# Minibinder design against PncC

The target was the nicotinamide-nucleotide amidohydrolase PncC from Planctomycetaceae.

Target sequence: MITPSDLDRRAATVSHELQKRNLKLICAESCTAGLISATLSRVPGASEWLCGSAVVYRFDTKVNWLGVEREKLDDPGPVSSIVAEQMAAGVLLKTPEACLALSITGDFGPVAPAETDGIAWVGIAERTEQGSGIALFSQRLELQDETTEGEGILRHRRHTEAVYRTLGLLLEHLN

Starting minibinder: SEKKRILRKHFRFFAPNLRQAKSAERMADAKRRFLEKVEELRLSEEDVEKFRGILEEHTDPEEIIRLLRELIESI

This is the structural model for those sequences.
Amino acid sequence: MITPSDLDRRAATVSHELQKRNLKLICAESCTAGLISATLSRVPGASEWLCGSAVVYRFDTKVNWLGVEREKLDDPGPVSSIVAEQMAAGVLLKTPEACLALSITGDFGPVAPAETDGIAWVGIAERTEQGSGIALFSQRLELQDETTEGEGILRHRRHTEAVYRTLGLLLEHLN
Amino acid sequence: SEKKRILRKHFRFFAPNLRQAKSAERMADAKRRFLEKVEELRLSEEDVEKFRGILEEHTDPEEIIRLLRELIESI
Repeated sequence: MITPSDLDRRAATVSHELQKRNLKLICAESCTAGLISATLSRVPGASEWLCGSAVVYRFDTKVNWLGVEREKLDDPGPVSSIVAEQMAAGVLLKTPEACLALSITGDFGPVAPAETDGIAWVGIAERTEQGSGIALFSQRLELQDETTEGEGILRHRRHTEAVYRTLGLLLEHLN
Repeated sequence: SEKKRILRKHFRFFAPNLRQAKSAERMADAKRRFLEKVEELRLSEEDVEKFRGILEEHTDPEEIIRLLRELIESI
């Protein structure tokens, strides 16, 4: 079980790595609803590198705030590689001071279609001199928490797991 | 080079996606998305065809991963 202490330790590592590299981060959050940025903000000194977060919980906010293509929300749907990447690209393009964007879109269920229940996609966007000036990365997370203590408890633990593993992916990206 | 650095990062994201693919459809999707990233880097046509060949000619995730790693380091 991932604990609040585990989140805080990982967030502190993220802060250290970003500051060491002089990198600033912007987030785009769907299913986590701001929990990534809230977790990061608890680190003393986060104002040096944390640019903010756009919580785009609905199709319309993904489209209107970040320029996610409505066609992609229809097919393959919001829990997908392309939507995670478009969220990251969109929030990065709107945030000139940011060097990197981190995004997540997923379905924590447990009342969800079987194909997406407990599935999230994490996106990362970084500025580059190649091609369009932004390189896009994404990875599928299959959330592993299977608690039977109740649907609300499972959903809460999936939020925590998603944040923990998303920050882990960011750390891997930086190294 | 910057192209090689970005290519290594794409590979790092691709490998877990390929290993997790439990259907032919998800495997094909992972391969297609990776090849798109390779094509965006504007490598030589010869190098792009080497990536395409590996992805098309093999079905075992571990063999694909091994061959792609070797190819990336040779560029």

All structures and binding effects described here were predicted by computer, not measured in the laboratory.

## Helix 1 and the target's strands

Step 1 introduced H10K into the starting design, the initial template, and according to the model it likely diminished binding. H10, in the binder's first helix, had rested against target F137. Lysine kept that contact and hydrogen-bonded to the backbone of target L136, but binder K37 lost its own bond there. The two lysines may have competed for one site.

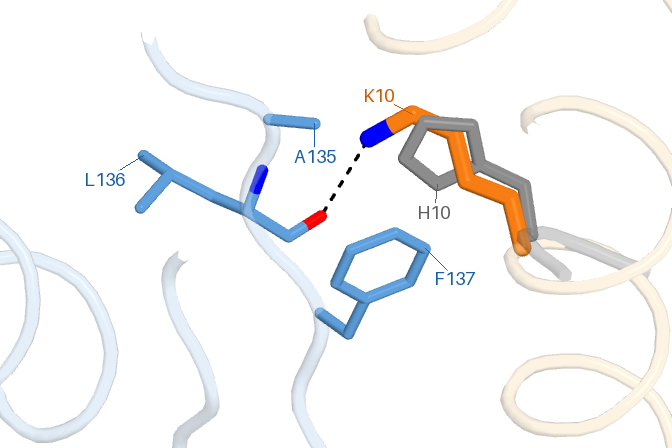
H10K near target A135, L136 and F137, with the old side chain gray, the new one orange and target residues blue. In every panel, a dashed line is a polar contact in that particular model; the text follows the consensus of the predictions, so the two can differ.

With N17V in place in step 2, the target was predicted to be engaged less well than by the template. The asparagine had hydrogen-bonded to the backbone of target S138 and R140 and lain against Q139. Valine only grazed Q139, and its side chain cannot form hydrogen bonds, which probably explained the loss.

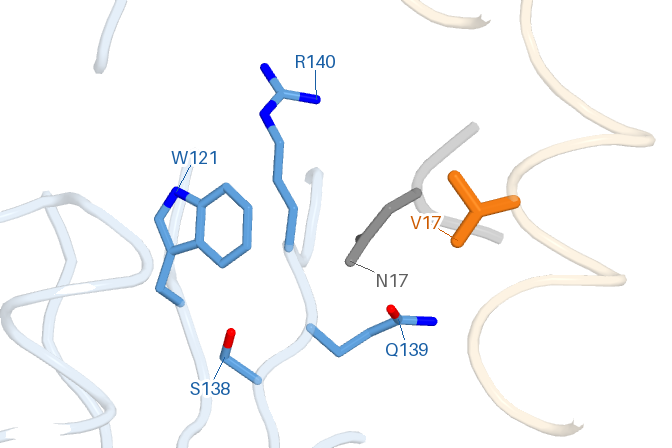
N17V with target W121, S138, Q139 and R140.

In step 3, the I6E variant's predicted affinity stayed about level with the template's. Glutamate gave up isoleucine's contacts with target loop residues T128 and Q130 and sat near the negative E126, which lost its salt bridge to binder R5. Binder F13 gained a contact with target L169, perhaps compensating. The template was kept.

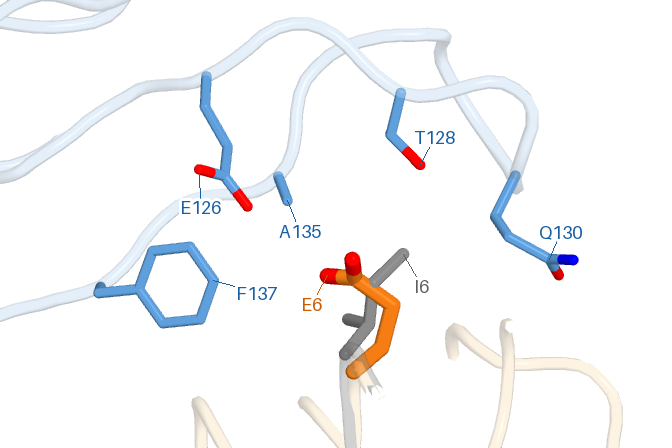
I6E with target E126, T128, Q130, A135 and F137.

Step 4 tested K9T, which the model suggested greatly weakened binding. K9 had formed a salt bridge with target E126, lain against F137 and H173, and hydrogen-bonded to the H173 backbone. Threonine still touched both rings but made neither polar link, presumably because it lacked lysine's reach and charge.

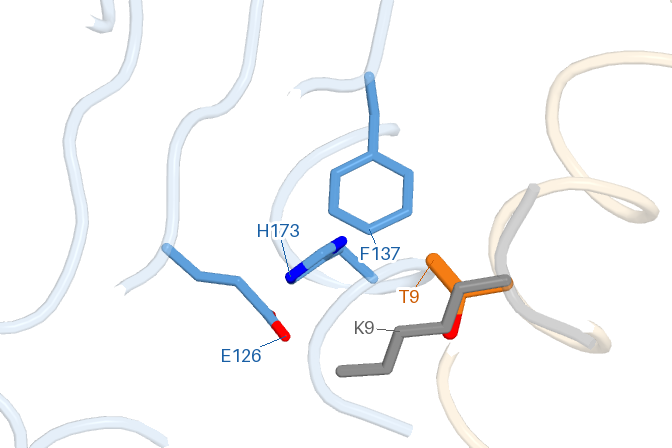
K9T with target E126, F137 and H173.

With R5L, K9P and P16K together in step 5, modelled engagement was far poorer than the template's. The variant could not be placed reliably on the target, so its contacts were unknown. It lacked both salt-bridge partners of target E126, as well as the proline that had touched Q139. A new proline may also have distorted helix 1, but no single mutation could be blamed.

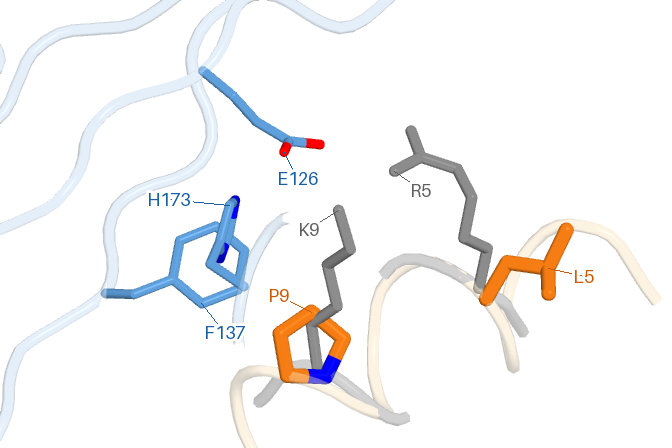
K9P and R5L near target E126, F137 and H173, with the variant laid onto the earlier design's pose.

Step 6 combined E2A with N17V, and predicted affinity sank far below the template's. E2 had hydrogen-bonded to target T128 and touched Q130, whereas alanine merely brushed E129. V17 again missed the target backbone. Because N17V alone had cost less, E2A probably added to the damage by loosening the start of the helix, where binder K3 and I6 also let go of Q130.

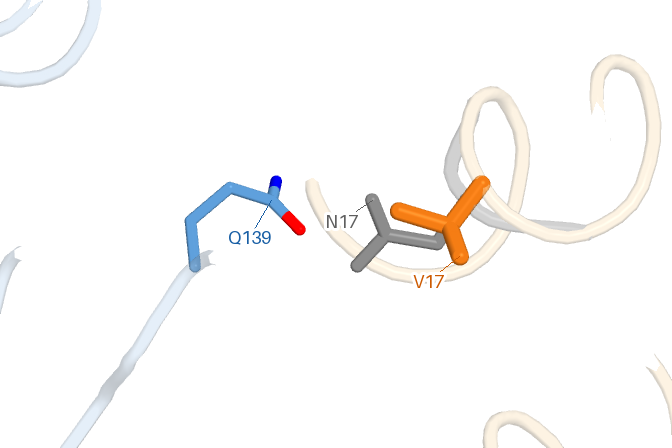
N17V beside target Q139, with the old binder laid onto the new pose.

## Helix 2 and neighboring helix 1 contacts

In step 7, the model indicated that K9E with K37R likely reduced binding. E9 still lay against target F137 and H173 and hydrogen-bonded to the histidine, but its negative charge could not pair with E126. In helix 2, R37 preserved the salt bridge to target E85 while losing the bond to the L136 backbone. Either loss could have contributed.

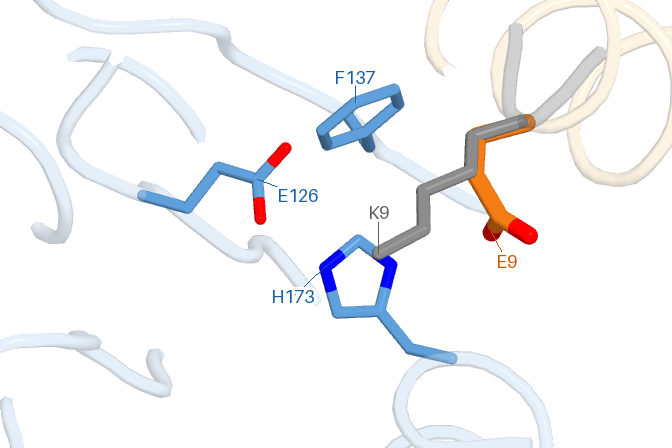
K9E with target E126, F137 and H173.

With D29E and E40D in step 8, the target was predicted to be held better than by the template. Position 29 made no lasting contact with either side chain. E40 had made none either, but the shorter D40 hydrogen-bonded to the side chain and backbone of target S132. Elsewhere, binder N17 reached target W121 and binder Q20 bonded to R140. Neither mutation could be credited alone, and both entered the template.

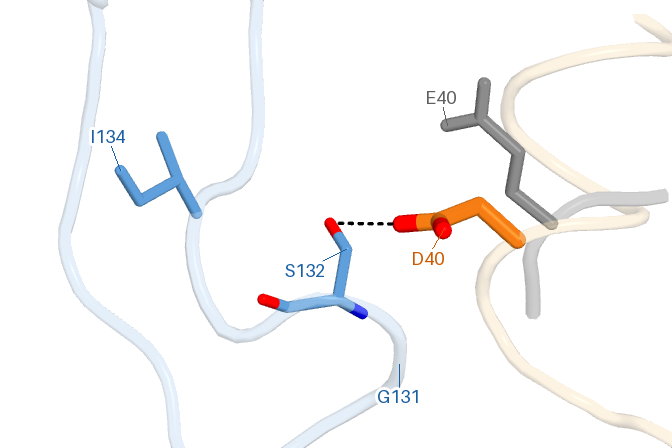
E40D with target G131, S132 and I134.

The computed affinity of the R26Q variant in step 9 roughly matched the template's. R26, in helix 2, had sat near another positive residue, target R140, while glutamine made no persistent contact. Any repulsion there seemed to matter little, and R26 was retained.

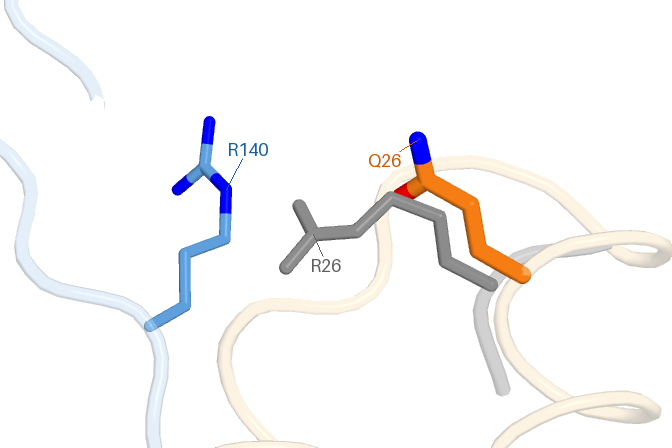
R26Q beside target R140.

## Around target F137 and Q139

Step 10 made P16Q, which by the model's account likely enhanced binding. Both residues lay against target Q139, so that contact did not explain the gain. Glutamine suits a helix better than proline and may have helped seat its neighbors: binder N17 gained a hydrogen bond to Q139, and binder K22 a salt bridge to target E142. D40's bonds to target S132 disappeared. P16Q joined the template.

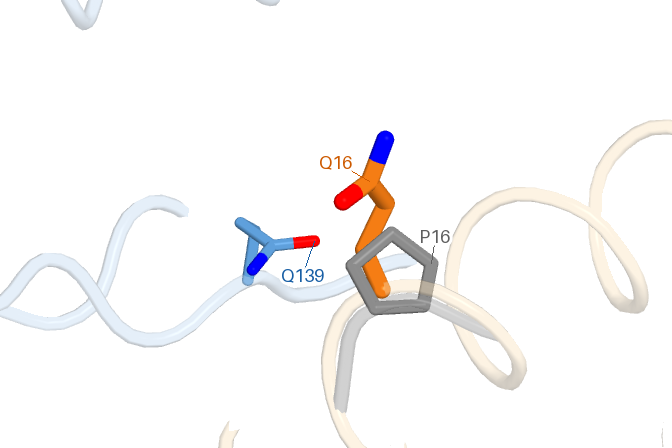
P16Q beside target Q139.

With H10Y, F13Y and D40E in step 11, modelled engagement surpassed the template's. Y10 extended histidine's contact with target F137 to A135. Y13 kept phenylalanine's contacts with F137, S138 and Q139, touched L169 and hydrogen-bonded to H173. The restored E40, like D40 just before it, was only marginally in contact. Tyrosine's ring and hydroxyl plausibly suited this partly aromatic, partly polar surface, though the individual effects were not separated. All three mutations were carried forward.

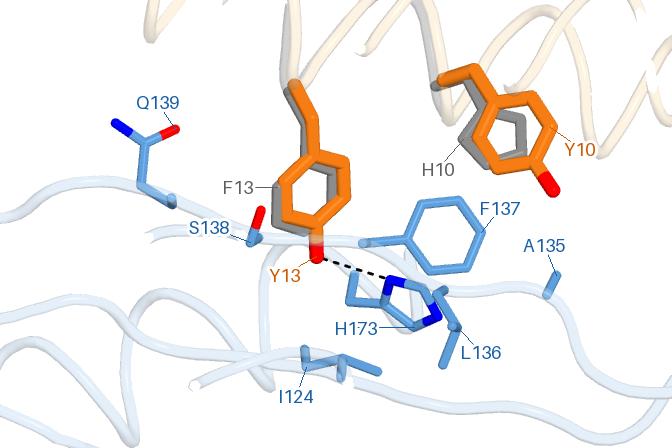
F13Y and H10Y with target I124, A135, L136, F137, S138, Q139 and H173.

In step 12, the N17R variant's predicted affinity fell below the template's. Arginine still touched target W121 and found a hydrogen bond to S81, but abandoned those to Q139 and the S138 and R140 backbone. Together with N17V, this suggested that the site needed a compact amide able to pair with the strand.

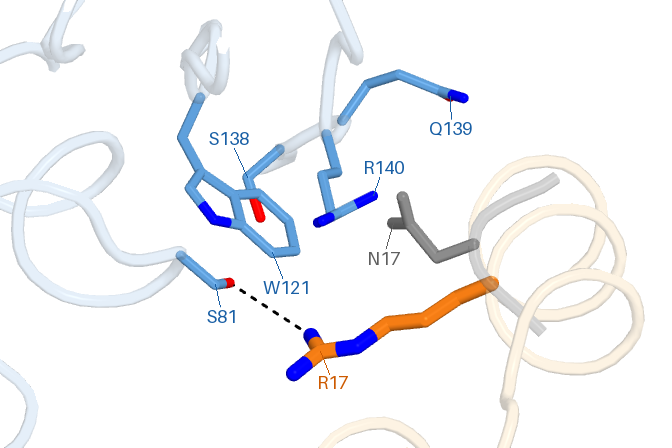
N17R with target S81, W121, S138, Q139 and R140.

## The E85 flank and the aromatic patch

Step 13 tried R33S, which the model suggested had little effect on binding. R33 had hydrogen-bonded to target S81, touched I82 and formed a salt bridge with E85, and serine kept none of this. The contacts did not explain the tolerance, although binder K37 still paired with E85. The template was unchanged.

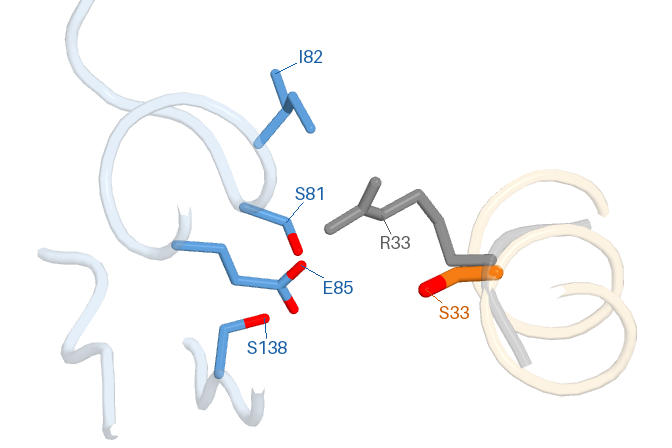
R33S with target S81, I82, E85 and S138.

With F34L, K37F and E40D in step 14, the target was predicted to be engaged far less well, and no dependable binding geometry emerged. F34 had not been a regular contact but may have supported the binder's fold. Phenylalanine at 37 could not supply lysine's links to target E85 and the L136 backbone. D40 had been accommodated earlier, which cast more suspicion on the other mutations.

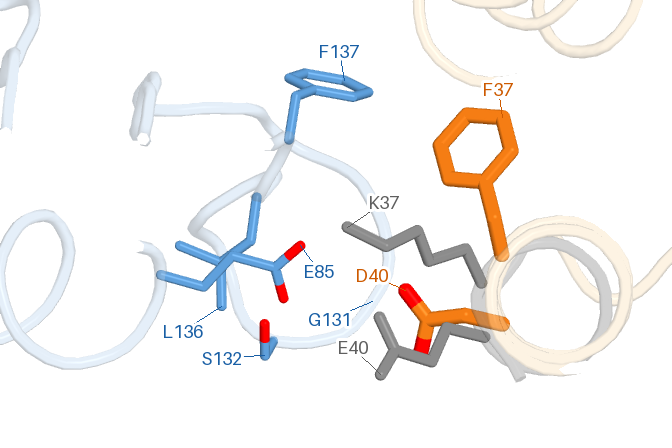
K37F and E40D with target E85, G131, S132, L136 and F137.

Step 15 paired Y10K with Y13F, and computed affinity dropped far below the template's. K10 lost the contact with target A135 and, as in step 1, bonded to the L136 backbone while binder K37 ceased to. F13 lost its contact with target L169 and its hydrogen bond to H173, whose side chain also stopped bonding to binder K9. Both mutations may have contributed.

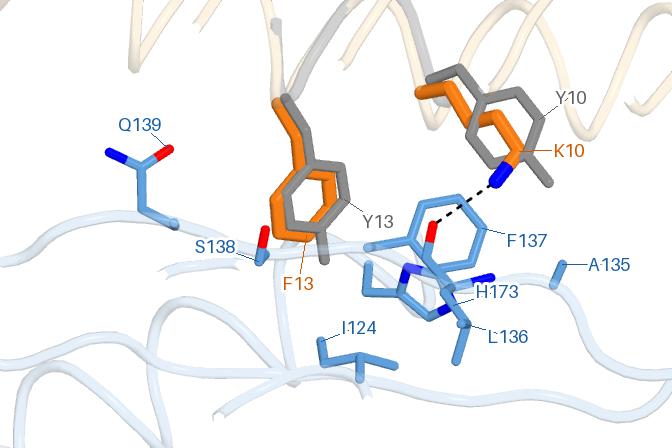
Y13F and Y10K with target I124, A135, L136, F137, S138, Q139 and H173.

In step 16, the model indicated that Y13F with K37F likely weakened binding severely. F13 made broad contact from target I124 to H173, but the hydrogen bonds from positions 9 and 13 to the histidine side chain were again absent. F37 only skimmed target L136 and F137, replacing a salt bridge and a backbone bond. Nonpolar contact apparently could not make up for these combined losses.

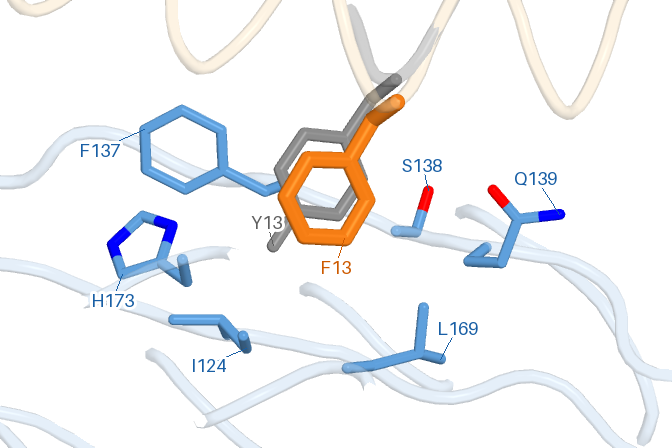
Y13F with target I124, F137, S138, Q139, L169 and H173.

## The resulting design

The best design came from step 11 and differed from the start by H10Y, F13Y, P16Q and D29E. It was predicted to bind far better than the starting minibinder, with a confidently modelled interface.

Final minibinder: SEKKRILRKYFRYFAQNLRQAKSAERMAEAKRRFLEKVEELRLSEEDVEKFRGILEEHTDPEEIIRLLRELIESI

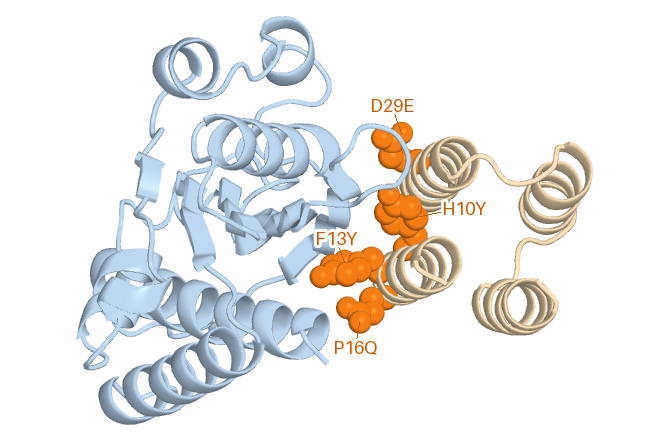
The whole final complex, with the target pale blue, the binder pale orange and side chains that differ from the start as orange spheres.

## What the target wanted

The predictions favored an interface carried mainly by binder helix 1. Position 9 called for a long, positive side chain bridging target E126 and H173, and position 17 for an asparagine bonding to the S138 and R140 backbone. Glutamine was preferred over proline at 16. Tyrosines at 10 and 13 were favored as a pair, covering target F137 and reaching H173. Grouped mutations also pointed, less certainly, to glutamate at 2 beside target T128 and lysine at 37 linking target E85 and L136.

The predictions argued against lysine at 10, a short or acidic residue at 9, and valine or arginine at 17. Variants with phenylalanine at 37 or proline at 9 also fared poorly, always alongside other mutations. Positions 6, 26 and 33 each tolerated the one replacement tried.